# Fitting a minibinder to ribonuclease VapC

How does a small protein cover a greasy patch while accommodating the charges around it? That is the problem at this site on ribonuclease VapC from Gammaproteobacteria, where helices present leucine, isoleucine and alanine beside aspartate, glutamate and arginine. The structures and effects described here are all model-based predictions, untested by experiment.

The target sequence: MSSAPAYLLDTNILSDLVRNPQGVMAERITDAGESTVCTSIMVAAEIRYAAEKSGSISLADRVDLLLSAIDVLPLKAPADRRCGQLRHHLTRQGTPIGPNDLLIAAHALSAELTLVTANVKEFSRVPALAVENWLRHYP

The starting minibinder, of 78 residues: SDEEIKEEVMKLVKEGKSLKEILDVAKKMKGDENRLEAAKIVVKGIKEVFKEEGLVDSPNPYTGLSFFEQVFIIIALI

Folding the sequences together gives this model.
């Protein structure tokens, strides 16, 4: 296996996928190549919390099935070093990022993956991070 | 057993059965109260078929559906 995966899917992307399993996000994953996508254990934690908070057994089941089928990458060094450096940089710039988003960004950076997220504005502030929004189409 | 269910799922996938039919069989074999676990076994069976056929980013030759397309349909069914 060469350099797959290439894309790390953020929480809002997975949330859209579980609510619209045959929608635009499913099409974009097929177009990108199914072997190229993964997610972060931090994203998995967030979406499982969202399912618990919702109280919906159906949503929790959908989340569980999706996470069982997609590659969920563990958060390992050097993500810790990346996270510390990134937090310091953004704080000095006066543009802090949420703590969970910080870890997700650090994970994508350390794994050399493109982050797929609808929250382009927040993540575009992260130096060297490739960011794409698959929920937005451009004519 | 879960392995027996997985092997039946793989047989049905290779026969070109619909995902609804395959899921219904898996649910019956696993027990109606275990629909999520049956769905997981179906996904594992499909994945094993893809592994046997050496399919990466390619549609299943038996159904015309990619691995994730099948997963997403199963998610919609549960």
């Amino acid at each position: 296996m060469s350099s797959a995966p290439a894309y790390l899917l953020d929480t809002n992307i997975l949330s859209d996928l579980v609510r619209n399993p045959q929608g635009v996000m499913a099409e974009r994953i097929t177009d990108a190549g199914e072997s190229t996508v993964c997610t972060s254990i931090m994203v998995a934690a967030e979406i499982r919390y969202a399912a618990e908070k919702s109280g919906s057994i159906s949503l929790a089941d959908r989340v569980d099935l999706l996470l069982s089928a997609i590659d969920v990458l563990p958060l390992k060094a050097p993500a810790d070093r990346r996270c510390g450096q990134l937090r310091h940089h953004l704080t000095r710039q006066g543009t802090p990022i949420g703590p969970n988003d910080l870890l997700i960004a650090a994970h994508a950076l350390s794994a050399e993956l493109t982050l797929v997220t609808a929250n382009v504005k927040e993540f575009s502030r992260v130096p060297a991070l490739a960011v794409e929004n698959w929920l937005r189409h451009y004519p | 057993s879960d392995e027996e269910i997985k092997e039946e799922v793989m047989k049905l996938v290779k026969e070109g059965k619909s995902l609804k039919e395959i899921l219904d069989v898996a649910k019956k074999m696993k027990g109606d109260e275990n629909r999520l676990e049956a769905a997981k076994i179906v996904v594992k069976g499909i994945k094993e078929v893809f592994k046997e056929e050496g399919l990466v980013d390619s549609p299943n030759p038996y159904t015309g559906l990619s691995f994730f397309e099948q997963v997403f349909i199963i998610i919609a069914l549960i």

Each round mutates the parent sequence, meaning the best binder so far. Mutated positions always belong to the binder.

## K40E, S66Q, I75E and A76F

K40 forms a salt bridge with target D64, and S66 hydrogen-bonds to target E34. I75 nestles among target P21, R62, L65 and L66, while A76 only grazes the surface. How would you characterise the predicted outcome?

Greatly impaired binding, with no reliable modelled pose. Burying a charge at position 75 and facing target D64 with another acid are both plausible causes.

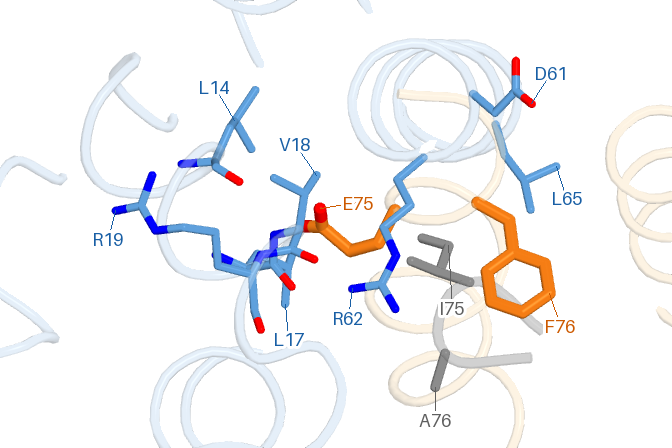
I75E and A76F laid onto the parent's pose, with old side chains gray, new ones orange, and target residues including V18, R62 and L65 blue. Throughout, dashed lines are the polar contacts of just the one model drawn; the text counts only contacts that most of the models share.

## R35D, V56L and I78V

R35 pairs with target D61, V56 brushes target S35, and I78 rests on target D61, R62 and L65. If we make these mutations, do we lose affinity?

Yes, predicted affinity falls. L56 reaches target E34, but D35 has no stable partner and V78 keeps only target L65. Hydrogen bonds to target E34 also disappear, suggesting a wider shift in fit.

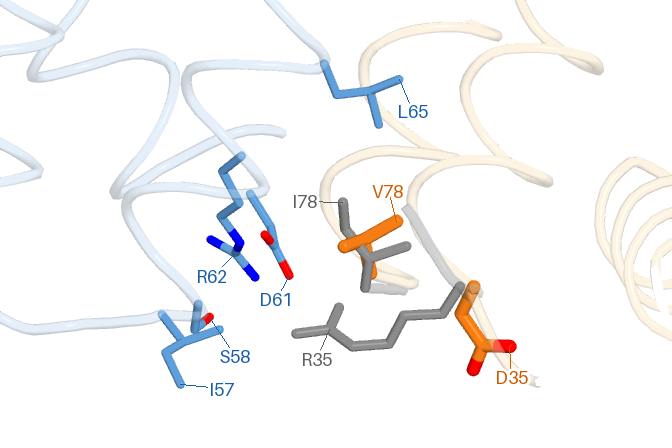
I78V and R35D beside target D61, R62 and L65.

## D24E, D57N and F72L

D24 has no lasting target contact, loop residue D57 hydrogen-bonds to target E34 and S35, and F72 lies against target L17, P21 and A26. Do these mutations push affinity up or down?

Down, in the prediction. N57 retains only its bonding to target S35. L72 keeps the same neighbours but may fill the space less well than a ring does.

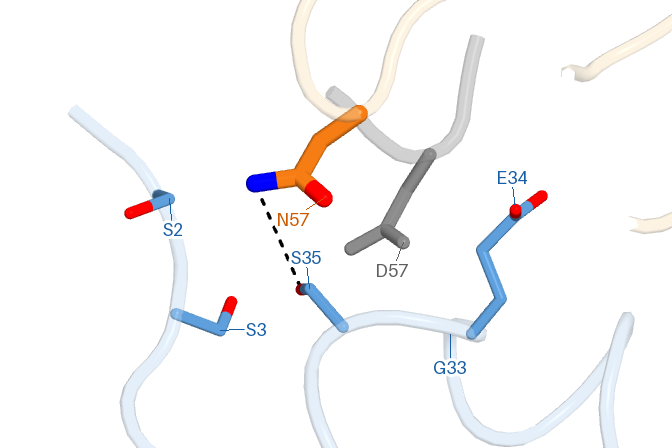
D57N near target G33, E34 and S35.

## F67L, I74V and I78L

F67 skims target E34 and A69, while I74 and I78 both meet target L65. What binding outcome would you expect?

Essentially unchanged predicted binding. V74 and L78 preserve their predecessors' contacts, and L67 stays peripheral. These positions seem to tolerate modest hydrophobic swaps. The parent sequence stays.

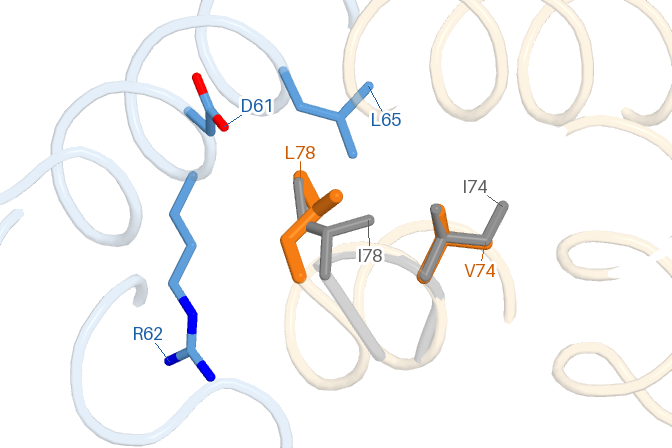
I78L and I74V with target D61, R62 and L65.

## D57N, N60S and F72L

D57 holds target G33 through S35, N60 has no regular partner, and F72 covers target L17, P21 and A26. Does this combination cost affinity?

Yes, computed affinity drops. N57 again loses backbone contacts, and binder I75 slips off target P21. The recurring pair, D57N and F72L, is the likely cause, though neither is isolated.

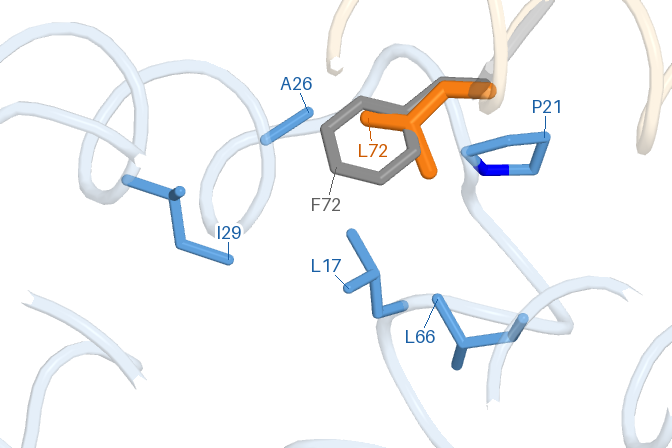
F72L among target L17, P21, A26 and I29.

## D57N, S66T, F68A and I73E

D57 and S66 hydrogen-bond to target E34. In helix 4, F68 presses against target I29, E34 and V37, while I73 grazes target Q22. In your view, does affinity move up or down?

Up, by a large predicted margin, and this becomes the parent sequence. N57 keeps the loop contacts and adds a backbone hydrogen bond to target E34. A68 touches only target E34, while T66 and E73 are marginal. Binder F72 trades target P21 for I29, and binder F67 and E69 settle against target E34 and T30, respectively. Removing the ring at 68 may let the helix reseat, but no single mutation can take the credit.

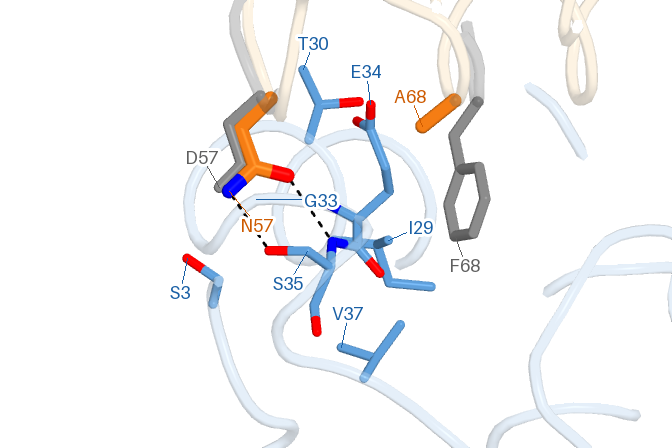
D57N and F68A with target I29, E34, S35 and V37.

## R35Q, A39L and I78V

R35 bridges to target D61, and A39 and I78 both contact target L65. How would you describe the effect on binding?

Little change is predicted. Q35 gives up the salt bridge, L39 stays on target L65, and V78 adds a backbone hydrogen bond to target S58. The bridge appears dispensable, or its loss is offset.

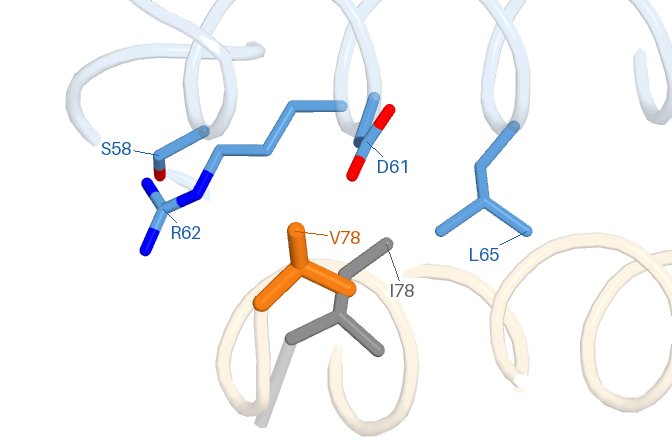
I78V beside target S58, D61, R62 and L65.

## L36R, I75Y and A76G

L36 leans on target D61 and D64, I75 fills the hollow by target L65 and L66, and A76 meets target P21 and Q22. Do we lose affinity here?

Yes, predicted affinity falls steeply, and no dependable pose emerges. Tyrosine may be too large and polar for the hollow, and glycine may weaken the helix.

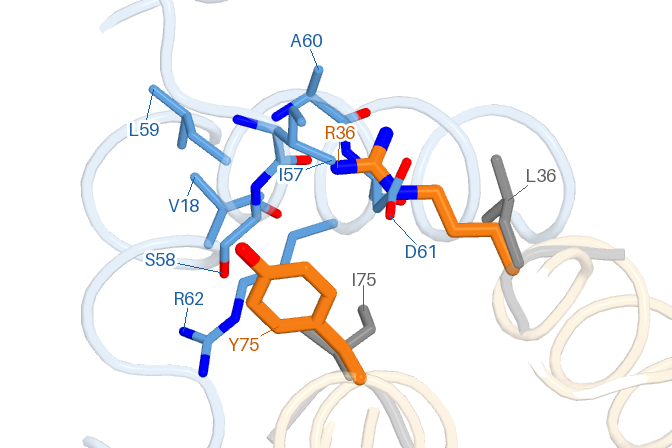
I75Y and L36R laid onto the parent's pose, near target V18, S58, D61 and R62.

## V56S, Y62F, E73K and I78L

V56 and E73 lightly touch target S35 and Q22, respectively. Y62 has no steady partner, and I78 covers target D61, R62 and L65. Which way does affinity go?

Down, as modelled, although K73 hydrogen-bonds to target Q22 and the L78 backbone to target S58. Binder N57 loses its backbone bond to target E34, perhaps because the neighbouring mutation disturbs the loop.

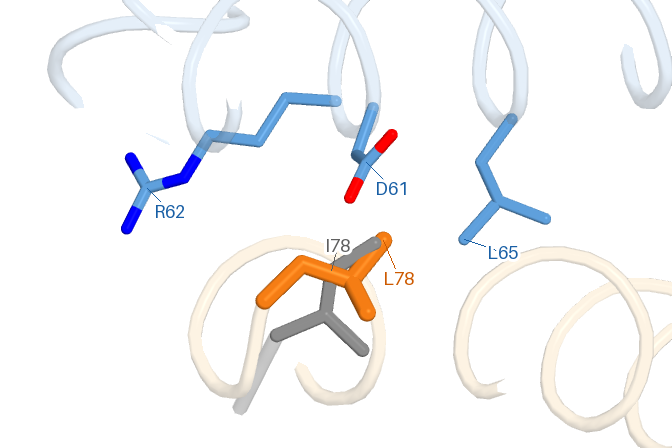
I78L against target D61, R62 and L65.

## R35M, K40R and V71A

R35 and K40 pair with target D61 and D64, respectively, and V71 sits on target A69. What is the binding outcome?

Impaired binding is predicted. R40 preserves its salt bridge, M35 disengages, and A71 scarcely reaches target A69. Since losing R35 is tolerated in the R35Q round, thinner packing at 71 is a likelier contributor, as is the loss of binder N57's backbone bond to target E34.

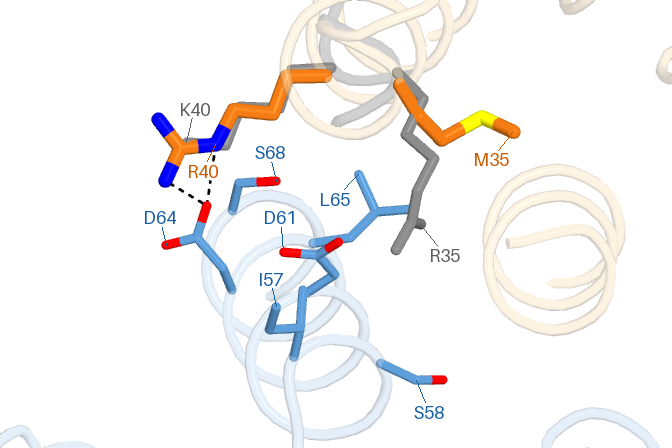
K40R and R35M near target D61, D64 and L65.

## K30A, Q70M and I78L

Neither K30 in helix 2 nor Q70 in helix 4 consistently touches the target, while I78 lies on target D61, R62 and L65. If we change all three, do we lose affinity?

No, we gain predicted affinity, and this becomes the parent sequence. L78 keeps the packing and bonds through its backbone to target S58, while binder V43 meets target L65. A30 and M70 remain unengaged. The same new contacts appear in the previous I78L variant, which fares worse, so they do not fully explain the gain.

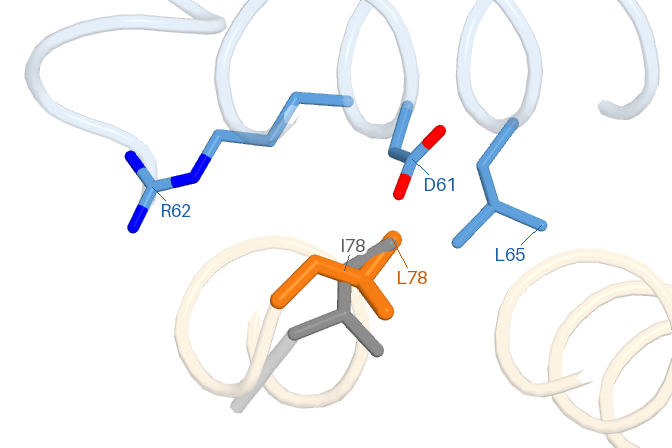
I78L alongside target D61, R62 and L65.

## V56L, A68M, I75Q and L78V

V56 brushes target E34 and S35, A68 meets target E34, and I75 and L78 share target R62 and L65. Would you expect affinity to rise or fall?

It falls sharply in the prediction. L56 and M68 rest on target S35 and E34, respectively, but Q75 loses target P21 and L66, and V78 comes away. A polar amide probably cannot replace isoleucine's packing, despite bonding to the backbone of target R62.

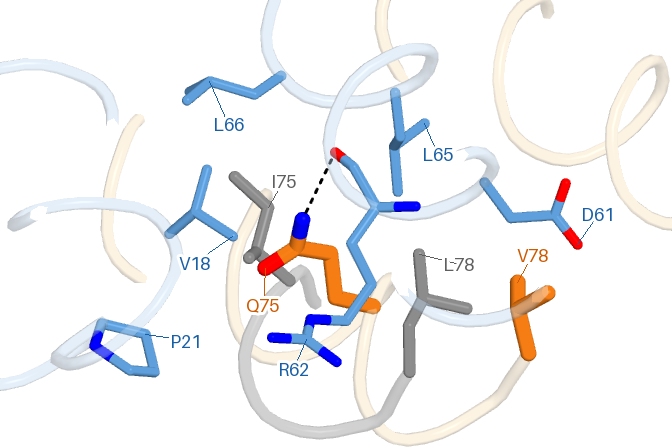
I75Q and L78V with target P21, R62, L65 and L66.

## R35Y, A68K and E69H

R35 pairs with target D61, while A68 and E69 lie against target E34 and T30, respectively. How would you characterise binding after these mutations?

Severely impaired, by prediction, with no trustworthy pose. Lysine might seem suited to target E34, but a long side chain at 68 could obstruct the helix's approach. The other mutations may also contribute.

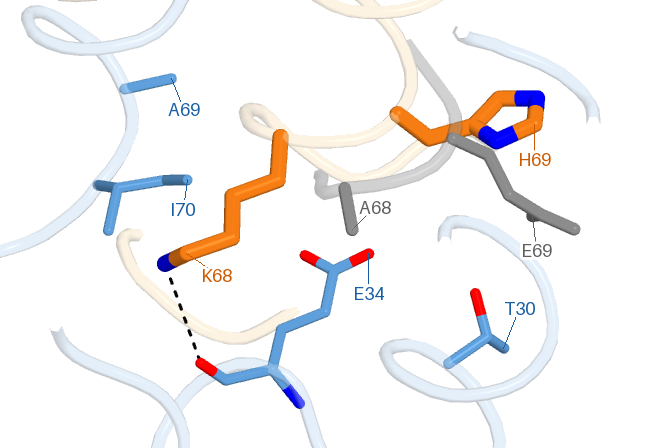
A68K and E69H near target T30 and E34.

## D24E, R35K, T66S and I74L

D24 lacks a stable partner, R35 bridges to target D61, T66 skims target T30 and E34, and I74 contacts target L65. Is affinity lost?

No, predicted affinity is roughly kept. L74 stays on target L65, while E24 and S66 behave like their predecessors. K35 makes no lasting contact, again suggesting that this salt bridge is optional.

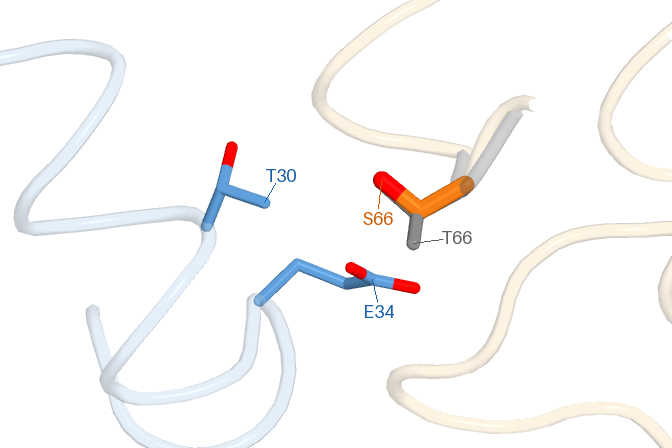
T66S beside target T30 and E34.

## N57Y, F72M, I75S and A76H

N57 hydrogen-bonds to target E34 and S35, and F72 covers target L17, A26 and I29. I75 and A76 both adjoin target P21 and R62. What is your opinion: does affinity go up or down?

Far down, according to the model, which finds no convincing pose. Tyrosine probably disrupts the loop's hydrogen bonds, and serine offers little hydrophobic surface, but the effects cannot be separated.

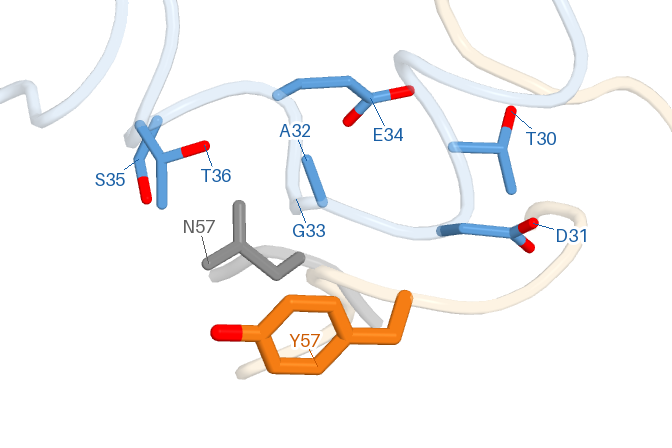
N57Y near target G33, E34 and S35.

## A39M, F67Y and F72V

A39 touches target L65, F67 rests on target E34, and F72 spans target L17, A26 and I29. What happens to binding?

Predicted binding is much weaker, and the pose is uncertain. Short, branched valine may leave the ring's space unfilled, consistent with both F72L rounds, though added bulk at 39 or 67 could also matter.

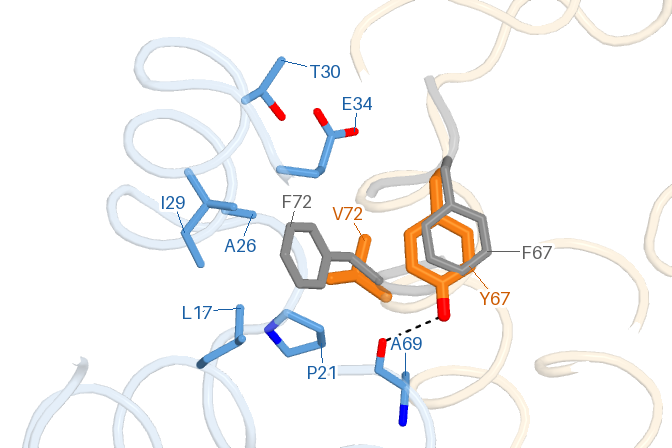
F72V and F67Y with target L17, A26, I29 and E34.

## V71M, I74W and I75F

Along helix 4, V71 meets target A69, I74 meets target L65, and I75 sits among target P21, R62, L65 and L66. If we enlarge all three, do we lose affinity?

Yes, computed affinity falls heavily, leaving no reliable pose. The replacements are still hydrophobic, so crowding is the likelier explanation.

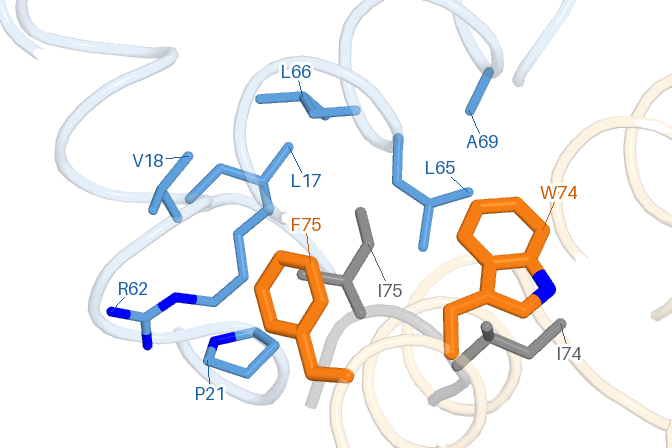
I75F and I74W among target P21, R62, L65 and L66.

## What this target wants from a binder

The best design carries D57N, S66T, F68A and I73E, followed by K30A, Q70M and I78L. It is predicted to bind far better than the start, with a confidently modelled interface.

Its sequence: SDEEIKEEVMKLVKEGKSLKEILDVAKKMAGDENRLEAAKIVVKGIKEVFKEEGLVNSPNPYTGLTFAEMVFEIIALL

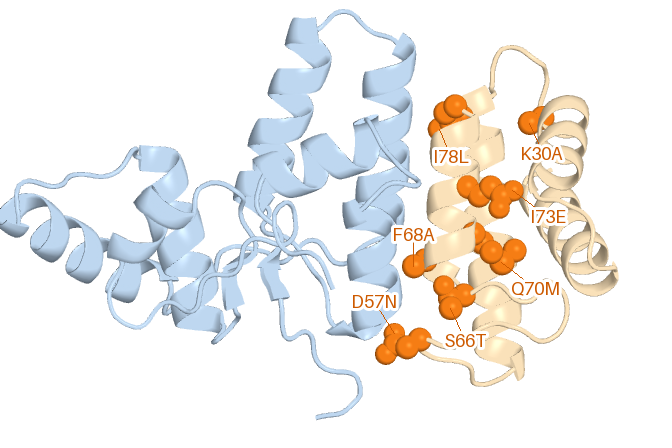
The final complex, with the target pale blue, the binder pale orange, and side chains that differ from the start as orange spheres.

The predictions favor a closely fitted hydrophobic face on binder helix 4: phenylalanine at 72 against target L17, A26 and I29, and isoleucine at 75 among target P21, R62, L65 and L66. Every variant that changes either fares worse, although always alongside other mutations. Medium aliphatic side chains suit 71, 74 and 78, and small alanine appears to suit 68.

Around that face, the predictions favor a compact hydrogen-bonding residue at binder position 57 for target E34 and S35, with asparagine succeeding in the combination that includes F68A. Helix 3 covers target L65 with A39 and V43 and offers a positive charge at 40 to target D64, whereas its salt bridge from 35 seems expendable.

The changes to avoid, on these predictions, are polar or aromatic residues at binder position 75, smaller ones at 72, long ones at 68, and several enlargements at once along the contact face.